# Residue replacements in a nanobody against a Verrucomicrobiales Sel1 repeat family protein

Target sequence: MSTEVKAMKEKALSGDASAQLFLGQSYQRGSGVEKDLDEAIKWLRMSADQGNVYAPHILKKLEKNSESKPVGELDK

Starting nanobody, numbered sequentially rather than by an antibody scheme: QVQLQESGGGLVQAGGSLTLSCAVSGLTFSSYSMGWFRQAPGKEREFVAAINNRDGSTYYTDSVKGRFTISRDNAKNTVFLQMNSLKPEDTAVYYCAANYSPRYDLLLKEKYYDYWGQGTQVTVSS

This is the structural model for those sequences.
Amino acid sequence: MSTEVKAMKEKALSGDASAQLFLGQSYQRGSGVEKDLDEAIKWLRMSADQGNVYAPHILKKLEKNSESKPVGELDK
Amino acid sequence: QVQLQESGGGLVQAGGSLTLSCAVSGLTFSSYSMGWFRQAPGKEREFVAAINNRDGSTYYTDSVKGRFTISRDNAKNTVFLQMNSLKPEDTAVYYCAANYSPRYDLLLKEKYYDYWGQGTQVTVSS
Repeated sequence: MSTEVKAMKEKALSGDASAQLFLGQSYQRGSGVEKDLDEAIKWLRMSADQGNVYAPHILKKLEKNSESKPVGELDK
Repeated sequence: QVQLQESGGGLVQAGGSLTLSCAVSGLTFSSYSMGWFRQAPGKEREFVAAINNRDGSTYYTDSVKGRFTISRDNAKNTVFLQMNSLKPEDTAVYYCAANYSPRYDLLLKEKYYDYWGQGTQVTVSS
């Protein structure tokens, strides 16, 4: 994890919605951190839930492509 | 400031019971799925149990199924682990952890839990 991404993760953990957006995009692209779409969705959802205006658009596209139910059980 | 604080650990005879509690502050508790992990001496930390924040579904590692029960109380911002029929191999430091609204398969994966307690020791004697 790059120095820039580490610094943004600290801000994101403290609740900074812009830092959460940045971190989500970093995981989406693999920029300064190993690409991980599940991390990306998590951080983007946090950012969107705090009212960041950019995160919902990105999140909608990623969730459409990655959303799935586990095998055979979890209807609820 | 996010804080997760475990309590309820201790020394217990084999076959006994303990209830662990984890009080959570500084986050919107209902938005987080909660998990319990444990680390025995000389071993890597392993998944024990999780409870999904959306539908309350629960997940357990095979070695604790039927003996341990995870539950949560959103009004008290607290997650619990009821441990029955304890065995010496359950001896470990138990950690609670928080995972933001994950997909179901991510509940078992330590990587996606961003906030952790300091742990509470459980020691089960023969």

Every structure and binding call here came from computation, and none was measured in an experiment.

## p.Leu106Pro/p.Asp114Glu

Both replacements fell in the binder's CDR3 loop. Leu106 rested against target Asp38, while Asp114 formed a salt bridge with target Lys42, touched Leu13 and Trp43, and lay near the like-charged Glu39.

The pair was flagged for a large predicted affinity loss, so the starting nanobody remained the working design. No reliable binding geometry emerged. Proline may have distorted the loop, or the longer glutamate may have misplaced its charge.

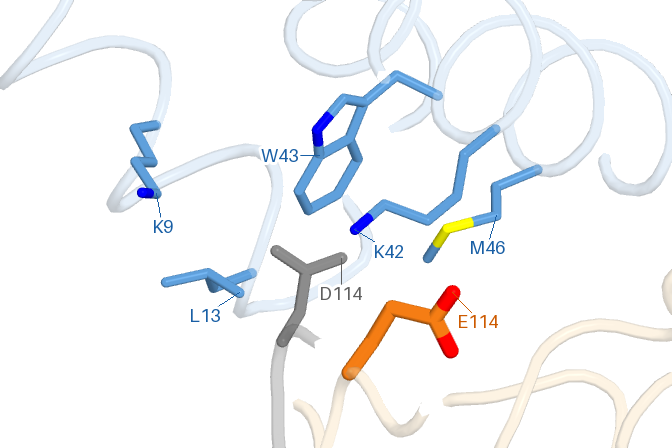
Position 114 in p.Asp114Glu, with the old side chain gray, the new one orange, and target residues including Leu13, Lys42 and Trp43 blue. Here and below, any dashes link polar atoms that lie close in one sampled model; a bond that most other predictions lack is treated as absent in the text.

## p.Tyr104Trp/p.Tyr115Leu

In CDR3, Tyr104 touched target Leu74, and Tyr115 lay against target Leu13 and hydrogen-bonded to its backbone.

The computed binding call was weaker than for the working design. Trp104 met target Val71 instead, and Leu115 still touched Leu13 but lacked the hydrogen bond, a plausible cost. Binder Asp114 gained a salt bridge to target Lys9 but left Leu13, and binder Tyr59 left target Leu74.

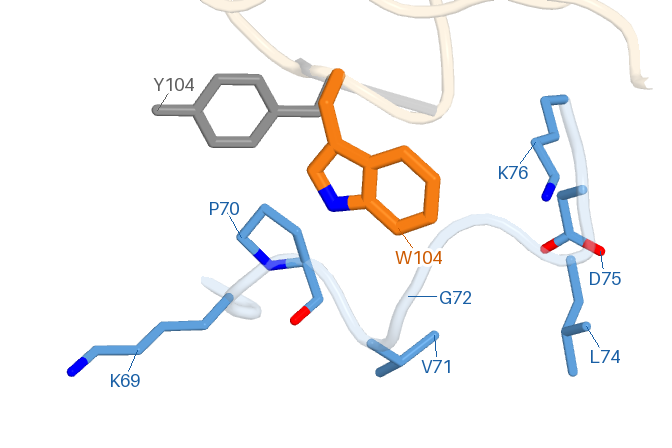
The p.Tyr104Trp site with target residues including Val71 and Leu74.

## p.Tyr104Leu/p.Asp114Phe

This variant exchanged the binder's ring beside target Leu74 for leucine, and its acid paired with target Lys42 for phenylalanine.

These replacements were predicted to make a far poorer binder, and the complex could not be modelled with confidence. Phenylalanine cannot form a salt bridge, which may explain part of the loss.

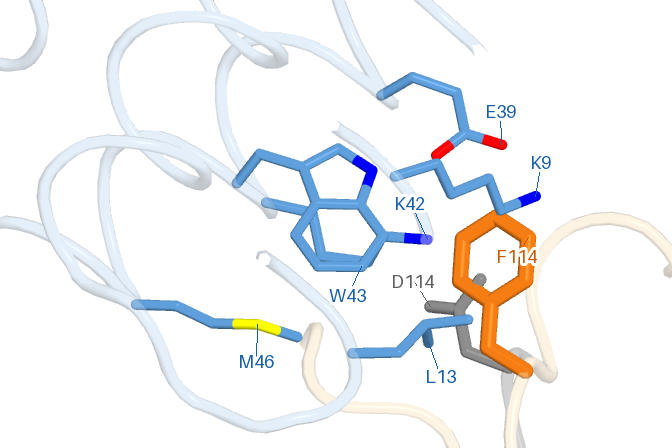
The p.Asp114Phe site, laid onto the earlier pose, with target Glu39, Lys42 and Trp43.

## p.Tyr59Phe/p.Arg103Lys

Tyr59, in CDR2, contacted target Leu74. Arg103, in CDR3, formed a salt bridge with target Asp38.

With both replacements the modelled complex strengthened, and this variant became the working design. Lys103 kept the salt bridge and also touched target Val71. Phe59 had no consistent target contact, and binder Asp114 moved off target Leu13. The slimmer lysine may have fitted better, but neither change was tested alone.

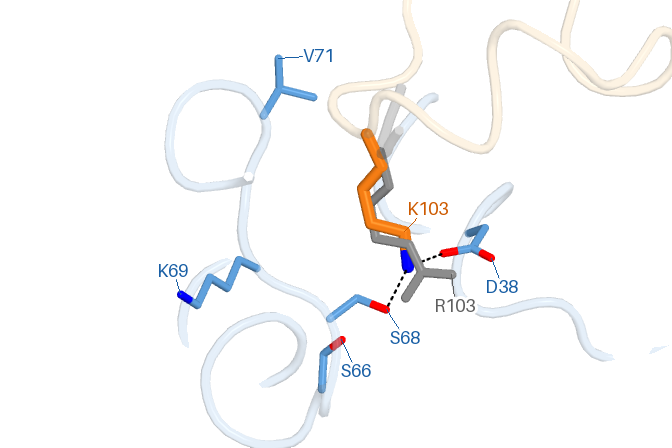
The p.Arg103Lys site with target residues including Asp38 and Val71.

## p.Tyr104Leu

In the new working design, binder Tyr104 leaned on target Val71.

Carrying leucine there, the binder formed a predicted interaction that roughly matched the working design's, and the replacement was not kept. Leu104 made no lasting target contact, and binder Tyr100 lost touch with target Lys42. The ring therefore seemed dispensable here, which cast suspicion on p.Asp114Phe in the earlier pair, although the background differed.

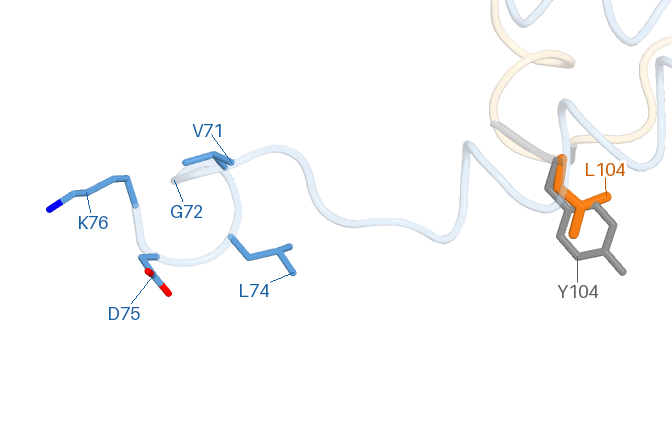
The p.Tyr104Leu site with target Val71, Leu74 and their neighbors.

## p.Lys103Arg/p.Lys111Arg

Binder Lys103 paired with target Asp38 and touched Val71, while Lys111, also in CDR3, paired with target Asp36.

The double replacement was flagged for a predicted affinity loss. Both salt bridges survived, but the binder shifted, position 103 lost target Val71, and binder Asp114 regained target Leu13. Charge alone apparently did not suffice, and arginine's broader tip may have fitted less well at either site.

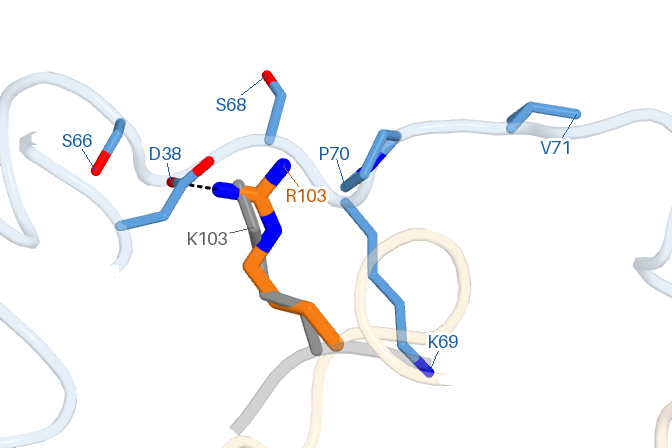
The p.Lys103Arg site with target residues including Asp38 and Val71.

## p.Asp114Ser

Binder Asp114 bridged to target Lys42 and touched Trp43, close to the negative Glu39.

The predicted binding call was weaker. Ser114 touched target Met46 in a shifted pose, and binder Tyr100 lost target Lys42, Met46 and its hydrogen bond to Asp49. New contacts, from binder Tyr32 to target Asp49, Lys103 to target Asp38 and Lys111 to target Lys42, did not compensate. The salt bridge probably helped position the loop, outweighing any repulsion from Glu39.

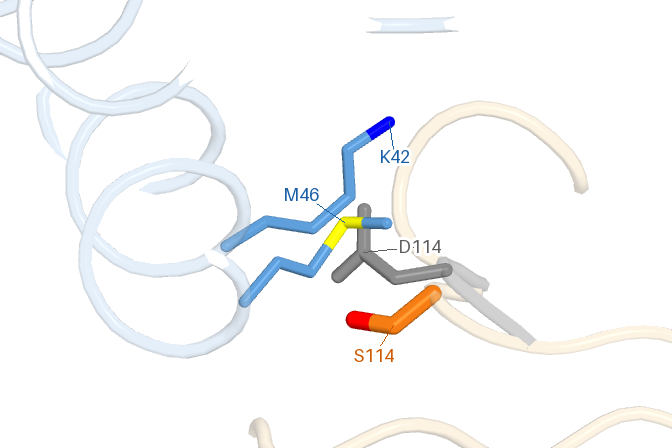
The p.Asp114Ser site with target Lys42 and Met46, the old binder laid onto the new pose.

## p.Tyr115Pro

Binder Tyr115 both nestled against target Leu13 and hydrogen-bonded to its backbone.

Proline made the nanobody a far poorer predicted binder, with no trustworthy placement on the target. It probably could replace neither the ring's reach nor its hydrogen bond, and it may also have strained the backbone.

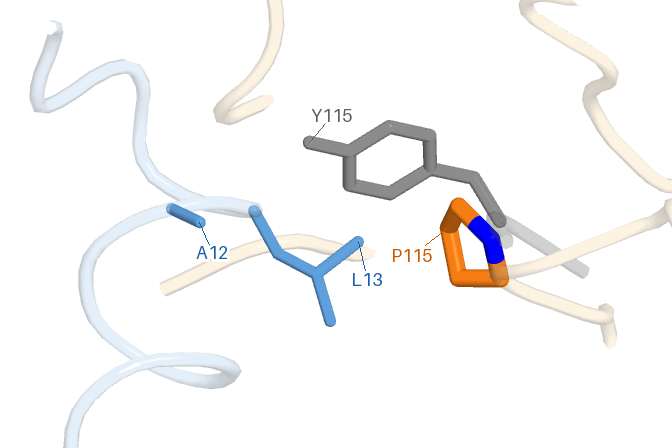
The p.Tyr115Pro site with target Ala12 and Leu13.

## p.Lys103Ile

Binder Lys103 offered a positive charge to target Asp38 and a contact to Val71.

With isoleucine, the modelled complex weakened sharply and its arrangement became uncertain. A hydrophobic side chain might suit valine but cannot pair with aspartate, so the lost salt bridge was the likely cause.

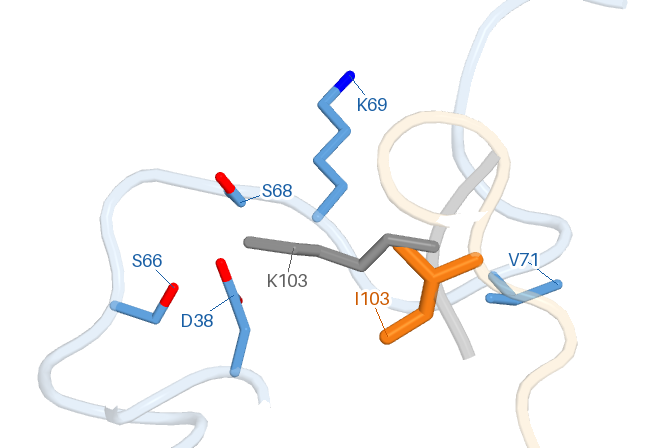
The p.Lys103Ile site, laid onto the earlier pose, with target Asp38 and Val71.

## p.Tyr100Phe/p.Leu106Gln

Tyr100, in CDR3, lay across target Lys42, Arg45 and Met46, with a backbone hydrogen bond to Arg45 and a hydrogen bond to Asp49. Binder Leu106 touched target Asp38.

The predicted interaction was far weaker than the working design's, and no dependable pose was found. Losing the hydroxyl that could bond to Asp49 was a plausible cause, but the polar glutamine may have contributed.

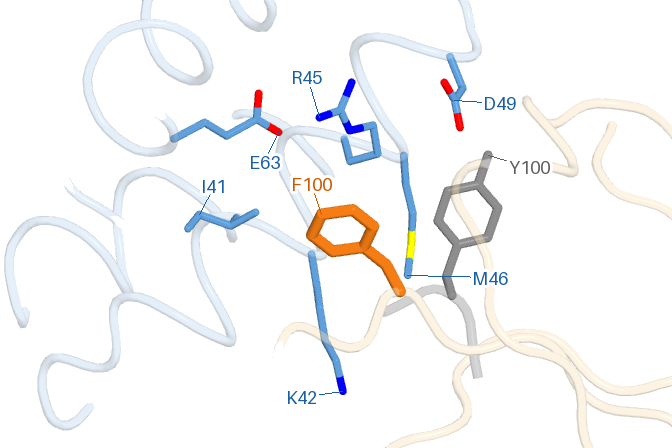
The p.Tyr100Phe site with target Lys42, Arg45, Met46 and Asp49.

## p.Arg54Asn/p.Asn99Tyr

Arg54, in CDR2, sat near the like-charged target Arg45. Asn99, in CDR3, only grazed target Lys42.

The pair was flagged for a large predicted affinity loss and gave no credible complex. The old contacts did not explain this, since removing a repulsion should have helped. Tyrosine may have been too bulky at position 99.

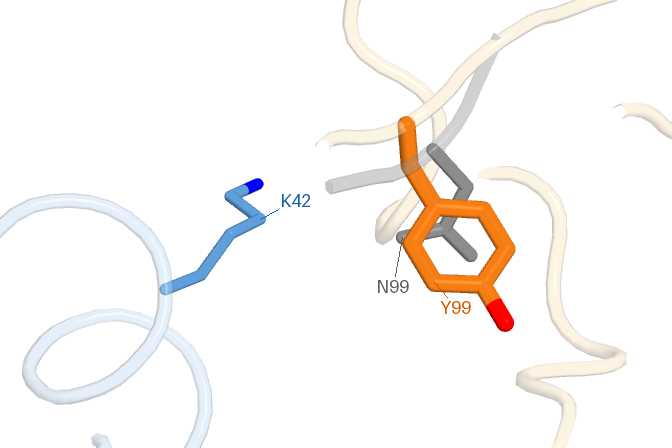
The p.Asn99Tyr site, laid onto the earlier pose, with target Lys42.

## p.Lys103Ile/p.Leu106Asn

Both binder residues met target Asp38, Lys103 through its charge and Leu106 through close contact.

The computed binding call was much weaker, and neither new residue held a stable target contact. Isoleucine alone had already caused a large drop, so this variant showed only that asparagine did not rescue it.

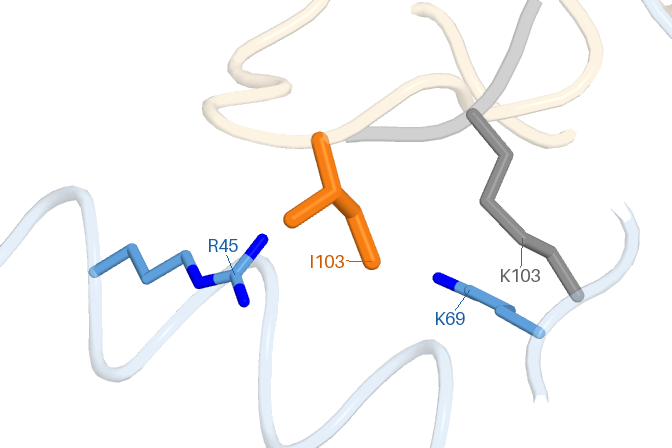
The p.Lys103Ile site with target Arg45 and Lys69, the old binder laid onto the new pose.

## p.Tyr115Asn

This replacement put a small polar side chain where the binder's tyrosine touched and hydrogen-bonded to target Leu13.

It was predicted to make a far poorer binder. The pose moved, and Asn115 had no persistent contact with the target. Asparagine can donate hydrogen bonds, but was probably too short to stand in for tyrosine.

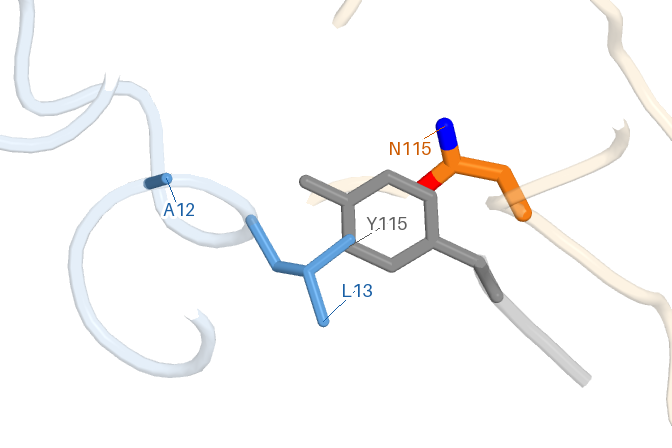
The p.Tyr115Asn site with target Ala12 and Leu13.

## p.Lys103Asn

Here a neutral amide replaced the binder lysine that reached target Asp38 and Val71.

The modelled complex weakened greatly, leaving no well-defined binding mode. With both asparagine and isoleucine faring badly, the position appeared to need a long, positively charged side chain.

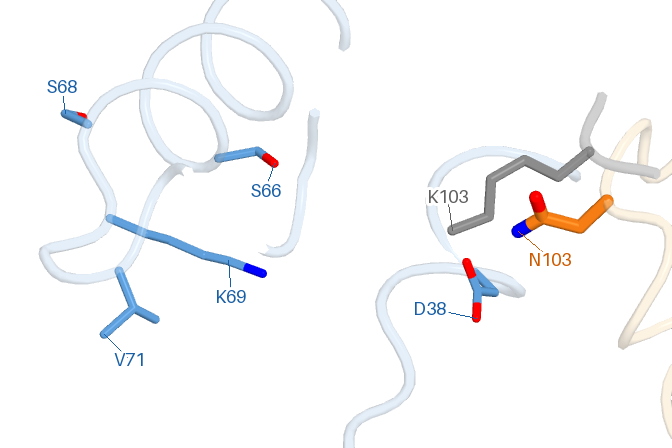
The p.Lys103Asn site with target residues including Asp38 and Val71.

## p.Pro102Leu

Pro102, in CDR3, sat against target Arg45.

Carrying leucine, the binder formed a stronger predicted interaction, and this variant became the working design. Leu102 touched the same arginine, so a new partner did not explain the gain. Leucine may have covered the arginine's hydrocarbon stem better, or let the loop relax.

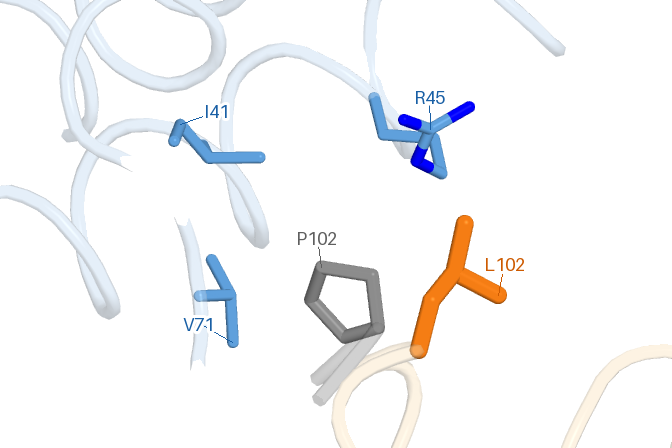
The p.Pro102Leu site with target Ile41, Arg45 and Val71.

## p.Tyr104Pro/p.Leu106Ile

Binder Tyr104 now rested on target Asp75 and Lys76, while Leu106 still touched target Asp38.

The pair was flagged for a large predicted affinity loss. Ile106 kept its contact, but Pro104 had no steady partner, and binder Asp105 moved away from the like-charged target Asp75. Because leucine had earlier been tolerated at 104, proline's backbone constraint was a likelier cause than the missing ring, though isoleucine could not be cleared.

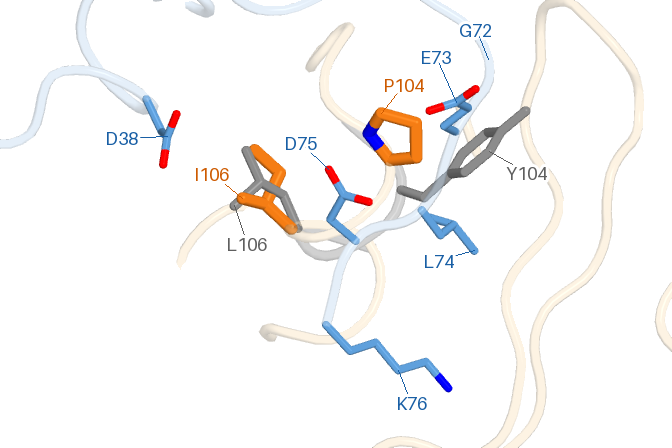
The p.Tyr104Pro/p.Leu106Ile sites with target Asp38, Asp75 and Lys76.

## p.Tyr104Arg/p.Asp105Pro

Binder Tyr104 contacted target Asp75 and Lys76, and its neighbor Asp105 touched Asp75 despite their shared charge.

The predicted binding call was far weaker, and the binder could not be placed reliably. Proline may have bent the loop, or arginine may have been repelled by target Lys76.

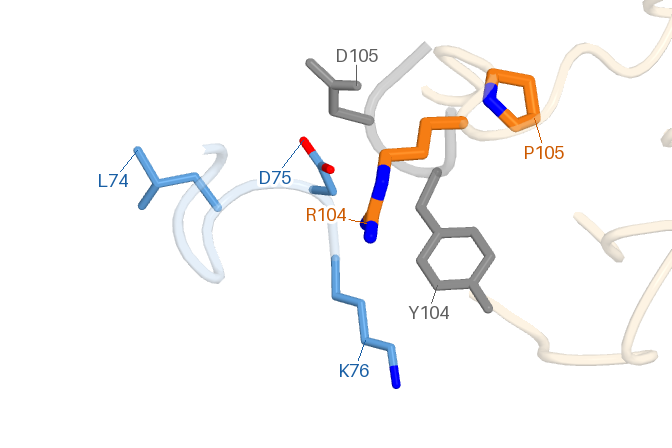
The p.Tyr104Arg/p.Asp105Pro sites, laid onto the earlier pose, with target Leu74, Asp75 and Lys76.

## The best design and what the target favored

The best design carried p.Tyr59Phe/p.Pro102Leu/p.Arg103Lys. It was predicted to bind far better than the starting nanobody, with a confidently modelled interface.

Its sequence: QVQLQESGGGLVQAGGSLTLSCAVSGLTFSSYSMGWFRQAPGKEREFVAAINNRDGSTFYTDSVKGRFTISRDNAKNTVFLQMNSLKPEDTAVYYCAANYSLKYDLLLKEKYYDYWGQGTQVTVSS

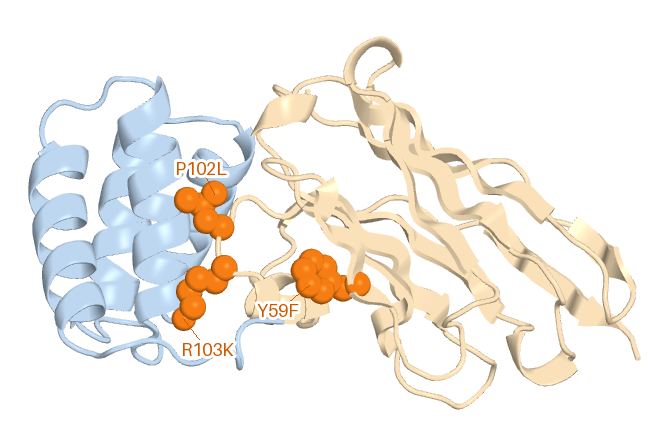
The whole final complex, with the target pale blue, the binder pale orange and the side chains that differ from the start as orange spheres.

CDR3 carried the interface, and the predictions favored keeping its charge pairs: binder Lys103 with target Asp38, Lys111 with target Asp36, and the short acid Asp114 with target Lys42. They also favored tyrosines, which combine a broad surface with hydrogen bonding. Binder Tyr115 served target Leu13 this way, and Tyr100 spanned target Lys42, Arg45 and Met46 while bonding to Asp49, though it was never replaced alone. Binder Tyr112 met target Asp36, Asp38, Glu39 and Lys42 but went untested.

Leucine was preferred to proline at binder position 102, against target Arg45. Leu106 was best left beside target Asp38, although it was only ever changed in pairs, while position 104 tolerated leucine without a gain. The predictions argued against neutral residues at 103 or 114, smaller side chains at 115, and new prolines in CDR3, since every variant that introduced one fared far worse.